# Mutations in a minibinder against a PIN domain-containing protein

The target is a PIN domain-containing protein from Sulfurimonadaceae.

Target sequence: MSKKIFLDTNVVADIIDAKRAGHQRAMELVERAIYDDFALCVSEDMLTTLFYISKEKAKTLEFFKNVVFVDWEILNFSKEILFEGVELAQGGNLDLEDVLQCLCAKQSGCTAIITNDGKFFNCGLESFSVEQFLKTTP

Starting binder sequence: MSERARRRAERRRRKRALRMARFLAWVLFPNGGDPEYLREFRRATDENLDEVLRFLFRALLEYFRRRRQ

Modelled complex:
């Protein structure tokens, strides 16, 4: 049974773009996740964001097609998740994207969120930076 | 080791090897890899293939690190 971890948008961008400062450690994350049989999860909204910011759009689409669709999990925002996320964000000062991603990751059985953003929304899942995750033992 | 445990270990090794091969093909080739290469790889039964691909993955990471300097 594979443990599931959720990668935030910036971690996935670090994987895709070799010129980003976080690329090396993000690649080590992928290697570790494959070796230790982690399921890598992303949310469906992330694909359009990654395409929009990408400098090499064709390569990014091939990443989705040949890696993500085959070996990763793409998590969907149900209407229930969307409604809960909007309700939480109405309280103010929350990033709706982070809220929705955390909630869908939790609902899908992810055991952790991997993000280098110390301000990522806390919905009860453990949160690790890439560096912190790489220091955990399997 | 039970036969069931042996079969599970073999499936895990094959899964890891395929995941590594698909990711490496995306890294190395503009079109995500030659379909024939991936088909041949899927037929491979080498028990240590996942460890060999892990080593190659790490060697590539070192190569890219040096190019950034």
């Amino acid at each position: 049974m594979s443990k599931k971890i959720f990668l935030d948008t910036n971690v996935v961008a670090d994987i895709i773009d070799a010129k980003r400062a976080g690329h090396q450690r993000a690649m080590e994350l992928v290697e570790r996740a494959i070796y230790d049989d982690f399921a890598l999860c992303v949310s469906e909204d992330m694909l359009t964001t990654l395409f929009y910011i990408s400098k090499e759009k064709a390569k990014t689409l091939e990443f989705f097609k040949n890696v993500v669709f085959v070996d990763w999990e793409i998590l969907n925002f149900s209407k229930e998740i969307l409604f809960e996320g909007v309700e939480l964000a109405q309280g103010g000062n929350l990033d709706l994207e982070d809220v929705l991603q955390c909630l869908c990751a939790k609902q899908s059985g992810c055991t952790a969120i991997i993000t280098n953003d110390g301000k990522f929304f806390n919905c009860g899942l453990e949160s690790f930076s890439v560096e912190q995750f790489l220091k955990t033992t399997p | 080791m039970s036969e069931r445990a042996r079969r599970r270990a073999e499936r895990r090794r094959r899964k890891r090897a395929l995941r590594m091969a698909r990711f490496l093909a995306w890294v190395l080739f503009p079109n995500g890899g030659d379909p024939e290469y991936l088909r041949e790889f899927r037929r491979a039964t080498d028990e240590n293939l996942d460890e060999v691909l892990r080593f190659l993955f790490r060697a590539l990471l070192e190569y890219f690190r040096r190019r950034r300097q």

All structures and outcomes below are computed predictions, and none has been confirmed by experiment.

1. The starting binder, as the current lead, receives F to V at position 57, where the helix 3 ring rests against target M27, V30 and E31. With this mutation, the binder is predicted to bind about equally well, and the lead is unchanged. V57 makes no lasting contact, but binder M20 and V27 now reach target E31 and M27, respectively, which may compensate.

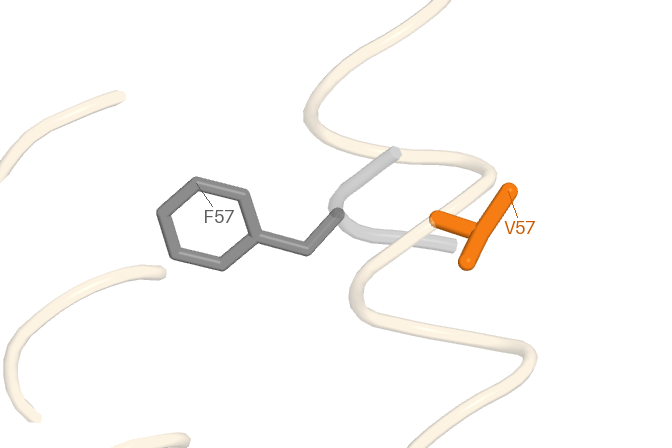
F to V at position 57, with the old binder overlaid on the new pose, the old side chain gray and the new orange; target residues, blue in close-ups, are too distant to appear. In every panel, a dashed line is a polar contact in that particular model; only those that persist from model to model count as bonds in the text.

2. The mutation is E to I at position 51, in helix 3, where the glutamate touches and hydrogen-bonds to target Y35. The variant is predicted to bind about as well and is not kept. I51 loses the contact, suggesting that this hydrogen bond contributes little.

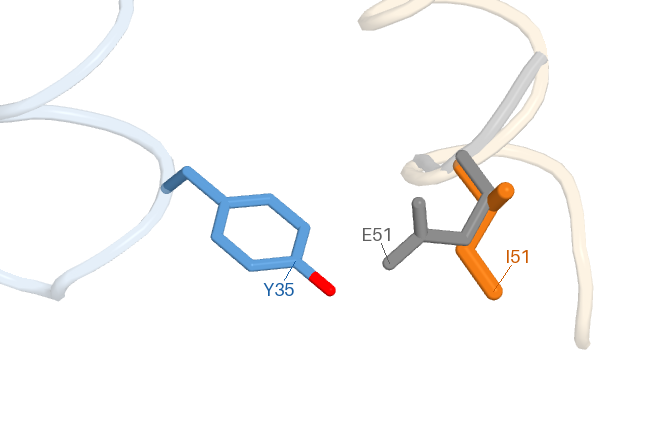
E to I at position 51, with target Y35.

3. This design changes R to M at position 16, M to Q at 20 and F to L at 23, all in helix 1. R16 and M20 lie against target I34 and Y35, R16 also pairs with target D37, and F23 sits among target I15, M27, V30, F63 and V67. The predicted effect is a large impairment, and the lead stands. The binder cannot be placed reliably. Losing a salt bridge and nonpolar packing together may be responsible.

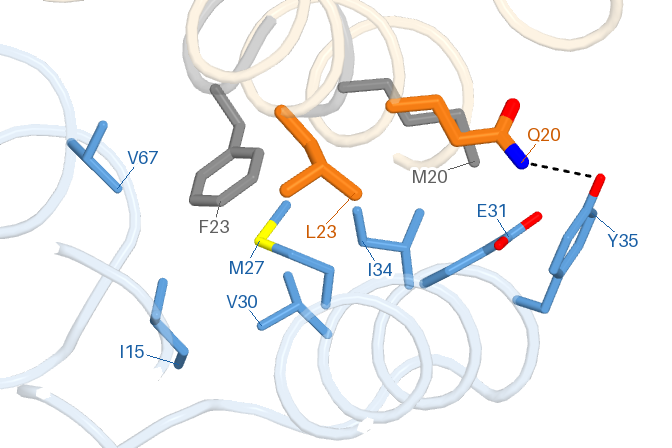
F to L at position 23 and M to Q at 20, with target I15, M27, V30, E31, I34, Y35 and V67.

4. Consider F to L at position 23, E to R at 51 and L to M at 61. F23 occupies the target's hydrophobic patch, E51 bonds to target Y35, and L61 meets target Q24, M27 and E28. Predicted affinity is essentially neither raised nor lowered, so the lead remains. L23 retains target M27 and V30, R51 grazes Y35, and M61 contacts Q24 and M27. A smaller hydrophobic residue at 23 appears tolerable in this combination.

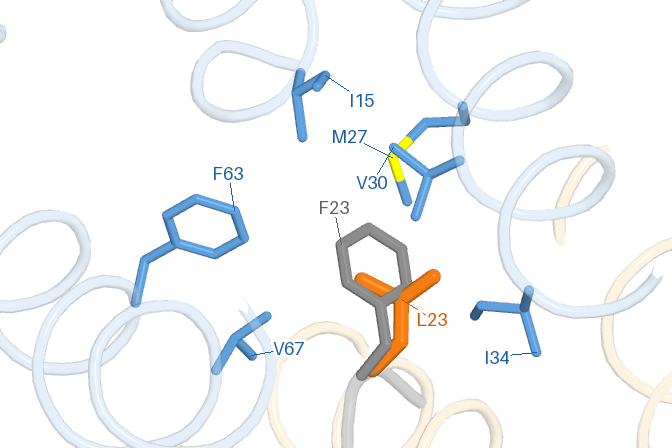
F to L at position 23, with target I15, M27, V30, I34, F63 and V67.

5. The mutations are R to N at position 22, F to K at 23 and R to Y at 68. R22 contacts target V70 and pairs with D71, F23 covers the hydrophobic patch, and R68 brushes target R20, A21 and Q24. Affinity is expected to decrease sharply, and the design is dropped. No dependable binding arrangement emerges. Lysine against a nonpolar surface is a plausible cause, though its effect is not isolated.

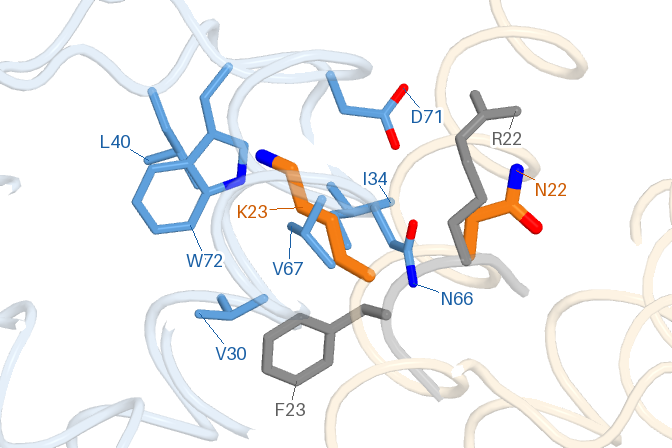
F to K at position 23 and R to N at 22, overlaid on the earlier pose, with target residues including V30, I34, V67 and D71.

6. The mutation is W to Q at position 26, in helix 1. The tryptophan lies against target I16, K59, E62, F63 and V67 and hydrogen-bonds with K59. Binding is predicted to be far poorer, and W26 stays. The variant has no well-defined placement, probably because the smaller, polar glutamine cannot replace the indole's broad packing surface.

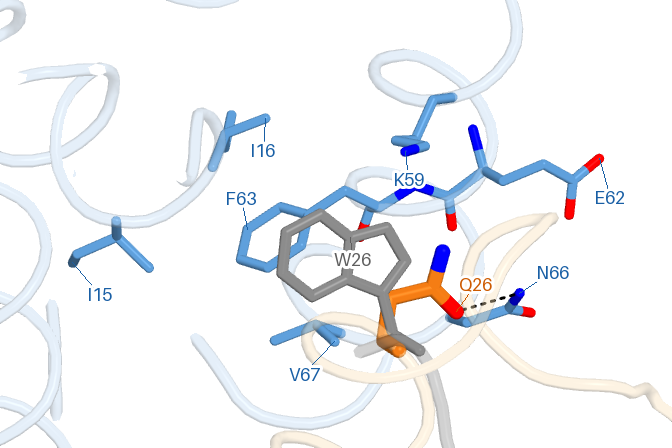
W to Q at position 26, with target residues including I16, K59, E62, F63 and V67.

7. This design changes R to A at position 68, where the end of helix 3 skims target R20, A21 and Q24. With this mutation, the binder is predicted to bind better and becomes the current lead. A68 has no persistent contact. Binder M20 gains target E31, and backbone hydrogen bonds involving binder D50 and R54 replace the hold of E51 on target Y35. Removing a positive charge near target R20 may relieve repulsion.

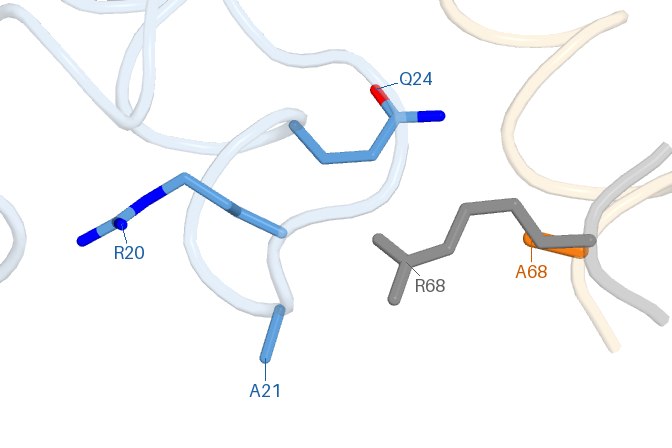
R to A at position 68, with target R20, A21 and Q24.

8. The mutation is P to A at position 30, a loop residue touching target K59. The variant is predicted to bind worse and is set aside. A30 still touches K59, but binder R54 loses its salt bridge to target E31, while binder R42 pairs with target E62 and approaches the like-charged K65. Proline may hold the loop in a shape that helps seat the helices.

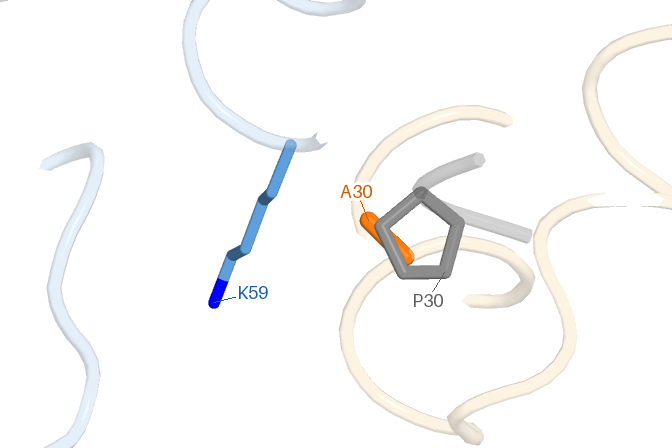
P to A at position 30, with target K59.

9. This design combines R to K at position 16, L to M at 61 and R to Y at 65. R16 engages target I34, Y35 and D37, L61 touches target M27, and R65 touches target Q24. The computed result is an impairment, leaving the lead in place. K16 keeps a hydrogen bond to the target Y35 backbone but not the D37 salt bridge, and M61 and Y65 disengage. Any of these losses could contribute.

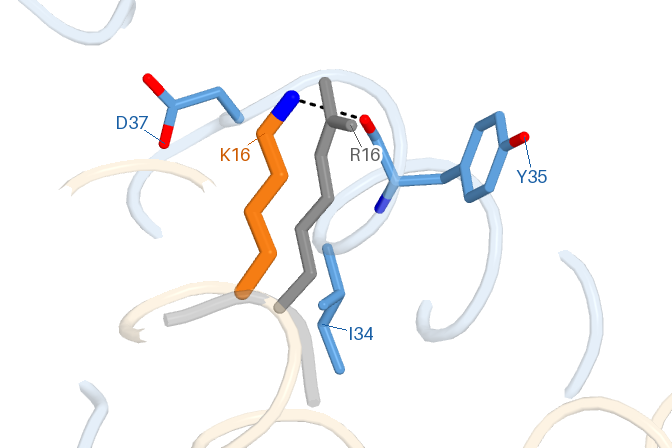
R to K at position 16, with target I34, Y35 and D37.

10. Consider E to L at position 10, a helix 1 site without stable target contact. Relative to the current lead, predicted affinity is raised, and the mutation is carried forward. L10 also stays off the target, so the contacts do not explain the gain.

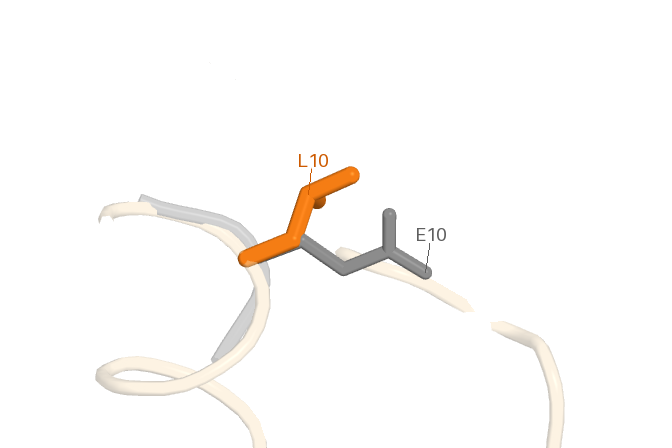
E to L at position 10, with no target residue near enough to draw.

11. The mutations are R to V at position 12, F to V at 57 and R to Q at 67. R12 grazes target D37, F57 rests on target M27 and E31, and R67 has no regular partner. Affinity is expected to decrease greatly, and the lead is retained. None of the new residues holds the target, and binder R16 loses its salt bridge to target D37. Lost ring packing may matter here, although the same mutation at 57 is neutral in design 1.

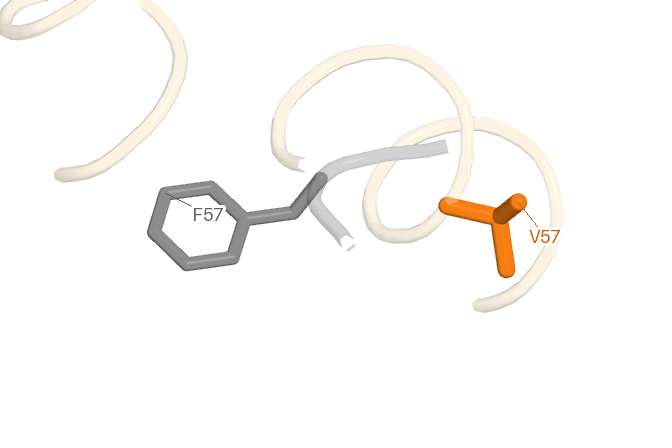
F to V at position 57, with the old binder overlaid on the new pose and no target residue within drawing range.

12. This design has R to V at position 12, K to R at 15 and R to Q at 67. Of the old residues, only R12 reaches the target, lightly, at D37. Binding is predicted to be better, making this the current lead. V12 and R15 only brush target D37, so the contacts offer little explanation. Comparison with design 11 suggests that keeping F57, adding R15, or both account for the difference between them.

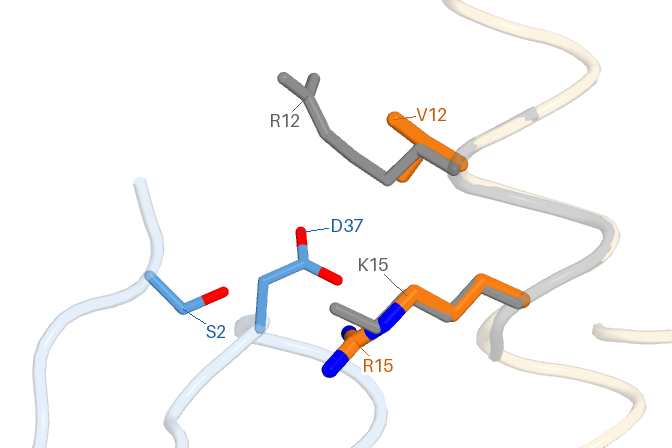
R to V at position 12 and K to R at 15, with target S2 and D37.

13. The mutations are R to K at position 16, P to A at 30 and F to L at 64. R16 contacts target I34 and Y35 and pairs with D37, P30 now lacks a steady partner, and F64 skims target Q24. With these mutations, the binder is predicted to bind far worse, and none is kept. K16 touches target D37 without a salt bridge, A30 meets target K59, and L64 disengages. The lost charge pairing and an altered loop may both contribute.

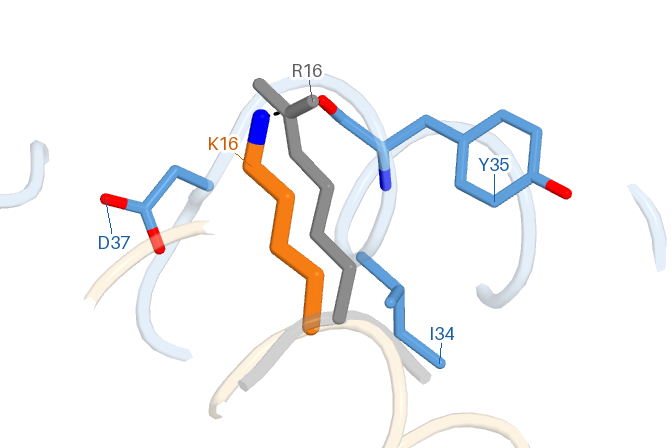
R to K at position 16, with target I34, Y35 and D37.

14. This design changes P to A at position 30, E to D at 36 in helix 2, and F to L at 64. Only F64 touches the target, faintly, at Q24. The variant is predicted to bind much worse and is discarded. Binder A30 and F29 settle on target K59, while D36 and L64 make no lasting contact. Binder G32 loses its hydrogen bond to target N66, and R16 its salt bridge to target D37, consistent with a loop change that shifts the interface.

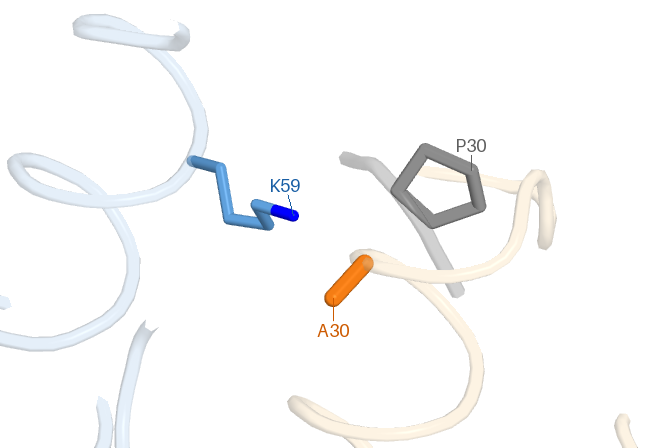
P to A at position 30, with target K59.

15. The mutations are V to A at position 27, P to A at 30 and L to F at 60. V27, in helix 1, leans on target M27, and the others lack stable contacts. A severe impairment is predicted, so the lead stands. The binder's position is too uncertain to assign contacts. Reduced packing at 27 may compound a looser loop, though a contribution from F60 cannot be excluded.

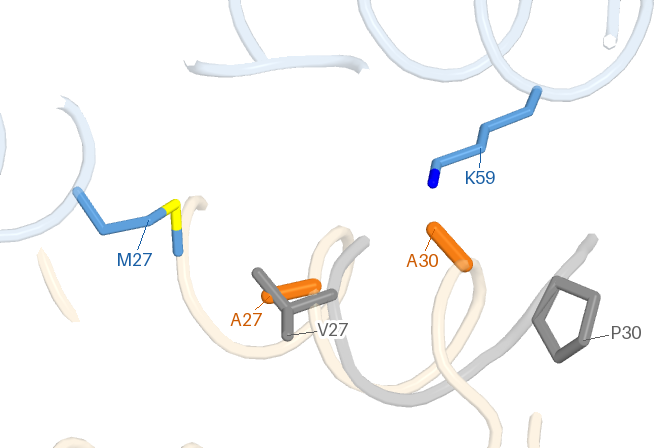
V to A at position 27 and P to A at 30, with target M27 and K59.

16. Consider R to K at position 16 alone, where arginine lies on target I34 and Y35, bonds to the Y35 backbone and pairs with D37. Predicted affinity is greatly lowered, and R16 stays. K16 preserves the packing and hydrogen bond, but the salt bridge passes to binder R15, and binder G32 and D50 lose their bonds to target N66 and Y35. Arginine's longer reach and branched head probably let it engage Y35 and D37 together.

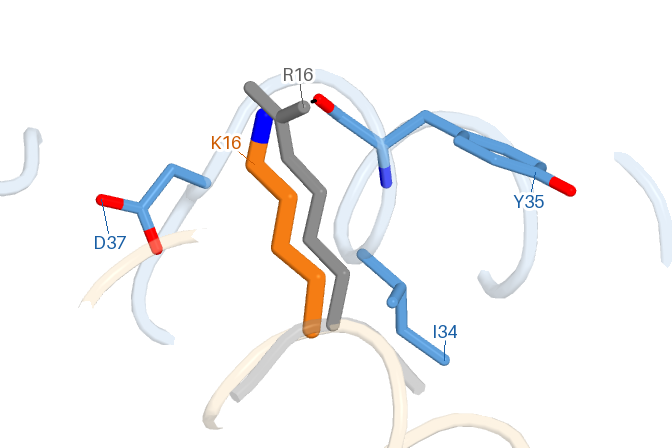
R to K at position 16, with target I34, Y35 and D37.

17. This design combines R to Q at position 13, F to V at 57 and F to L at 64. R13 has no regular partner, F57 covers target M27 and E31, and F64 brushes target Q24. Affinity is expected to decrease steeply, and the lead is unchanged. None of the replacements holds the target, and binder R16 again loses its salt bridge. The resemblance to design 11 points toward position 57 without isolating it.

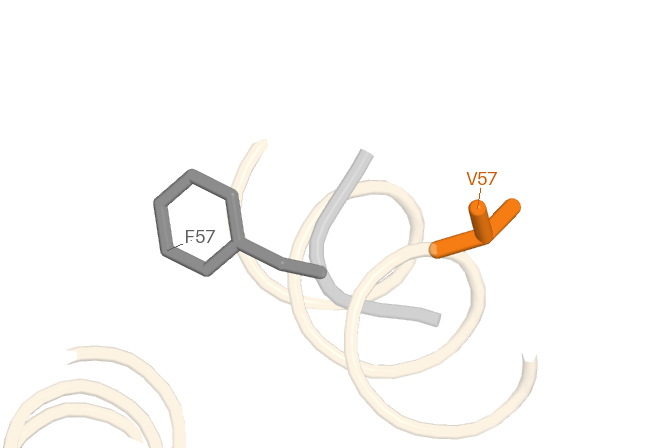
F to V at position 57, with the old binder overlaid on the new pose and no target residue close enough to show.

18. The mutations are R to K at position 16, F to W at 29 in the loop, and L to F at 60. R16 engages target I34, Y35 and D37, while the others have no persistent contact. Binding is predicted to be much poorer, and the design is not adopted. W29 reaches target A58, K59 and E62, F60 stays clear, and K16 lacks the salt bridge. Given design 16, the lysine could suffice to explain the loss.

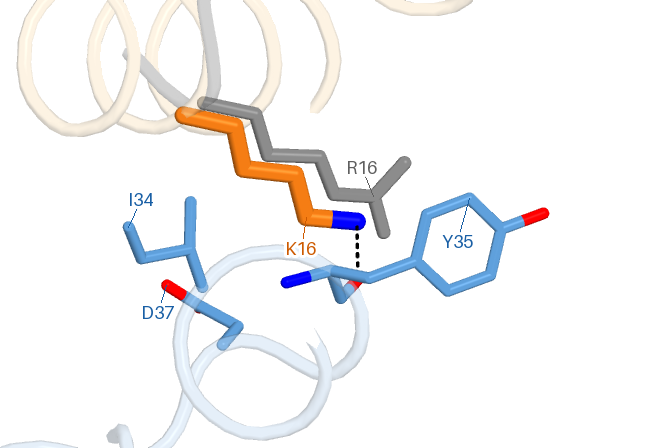
R to K at position 16, with target I34, Y35 and D37.

Design 12 is the best overall, with a confidently modelled interface and far better predicted binding than the starting binder. It carries E to L at position 10, R to V at 12, K to R at 15, R to Q at 67 and R to A at 68.

Final binder sequence: MSERARRRALRVRRRRALRMARFLAWVLFPNGGDPEYLREFRRATDENLDEVLRFLFRALLEYFRRQAQ

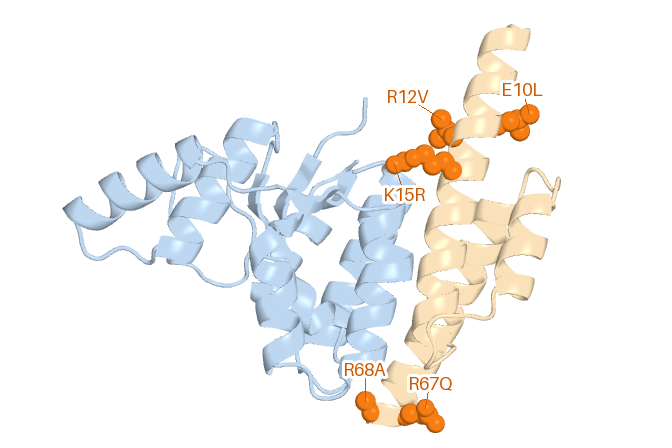
The final complex, with the target pale blue, the binder pale orange and side chains that differ from the start as orange spheres.

The predictions favor a hydrophobic center, with binder F23 and W26 covering target I15, I16, M27, V30, F63 and V67, flanked by binder M20, V27, F57 and L61. Leucine at 23 is tolerated in one combination. Around this center, arginines meet the target's acidic residues: binder R16 pairs with D37, R22 with D71, and R54 and R58 with E31. Binder R19 adds a hydrogen bond to the target F38 backbone, and proline is preferred at loop position 30.

The predictions disfavor glutamine at 26, lysine at 16 and alanine at 30, each costly alone. Lysine at 23 and valine at 57 are suspect, although their losses appear only alongside other mutations. The favored designs leave the central side chains intact and vary peripheral ones, with fewer charged residues overall at sites that make little or no contact with the target.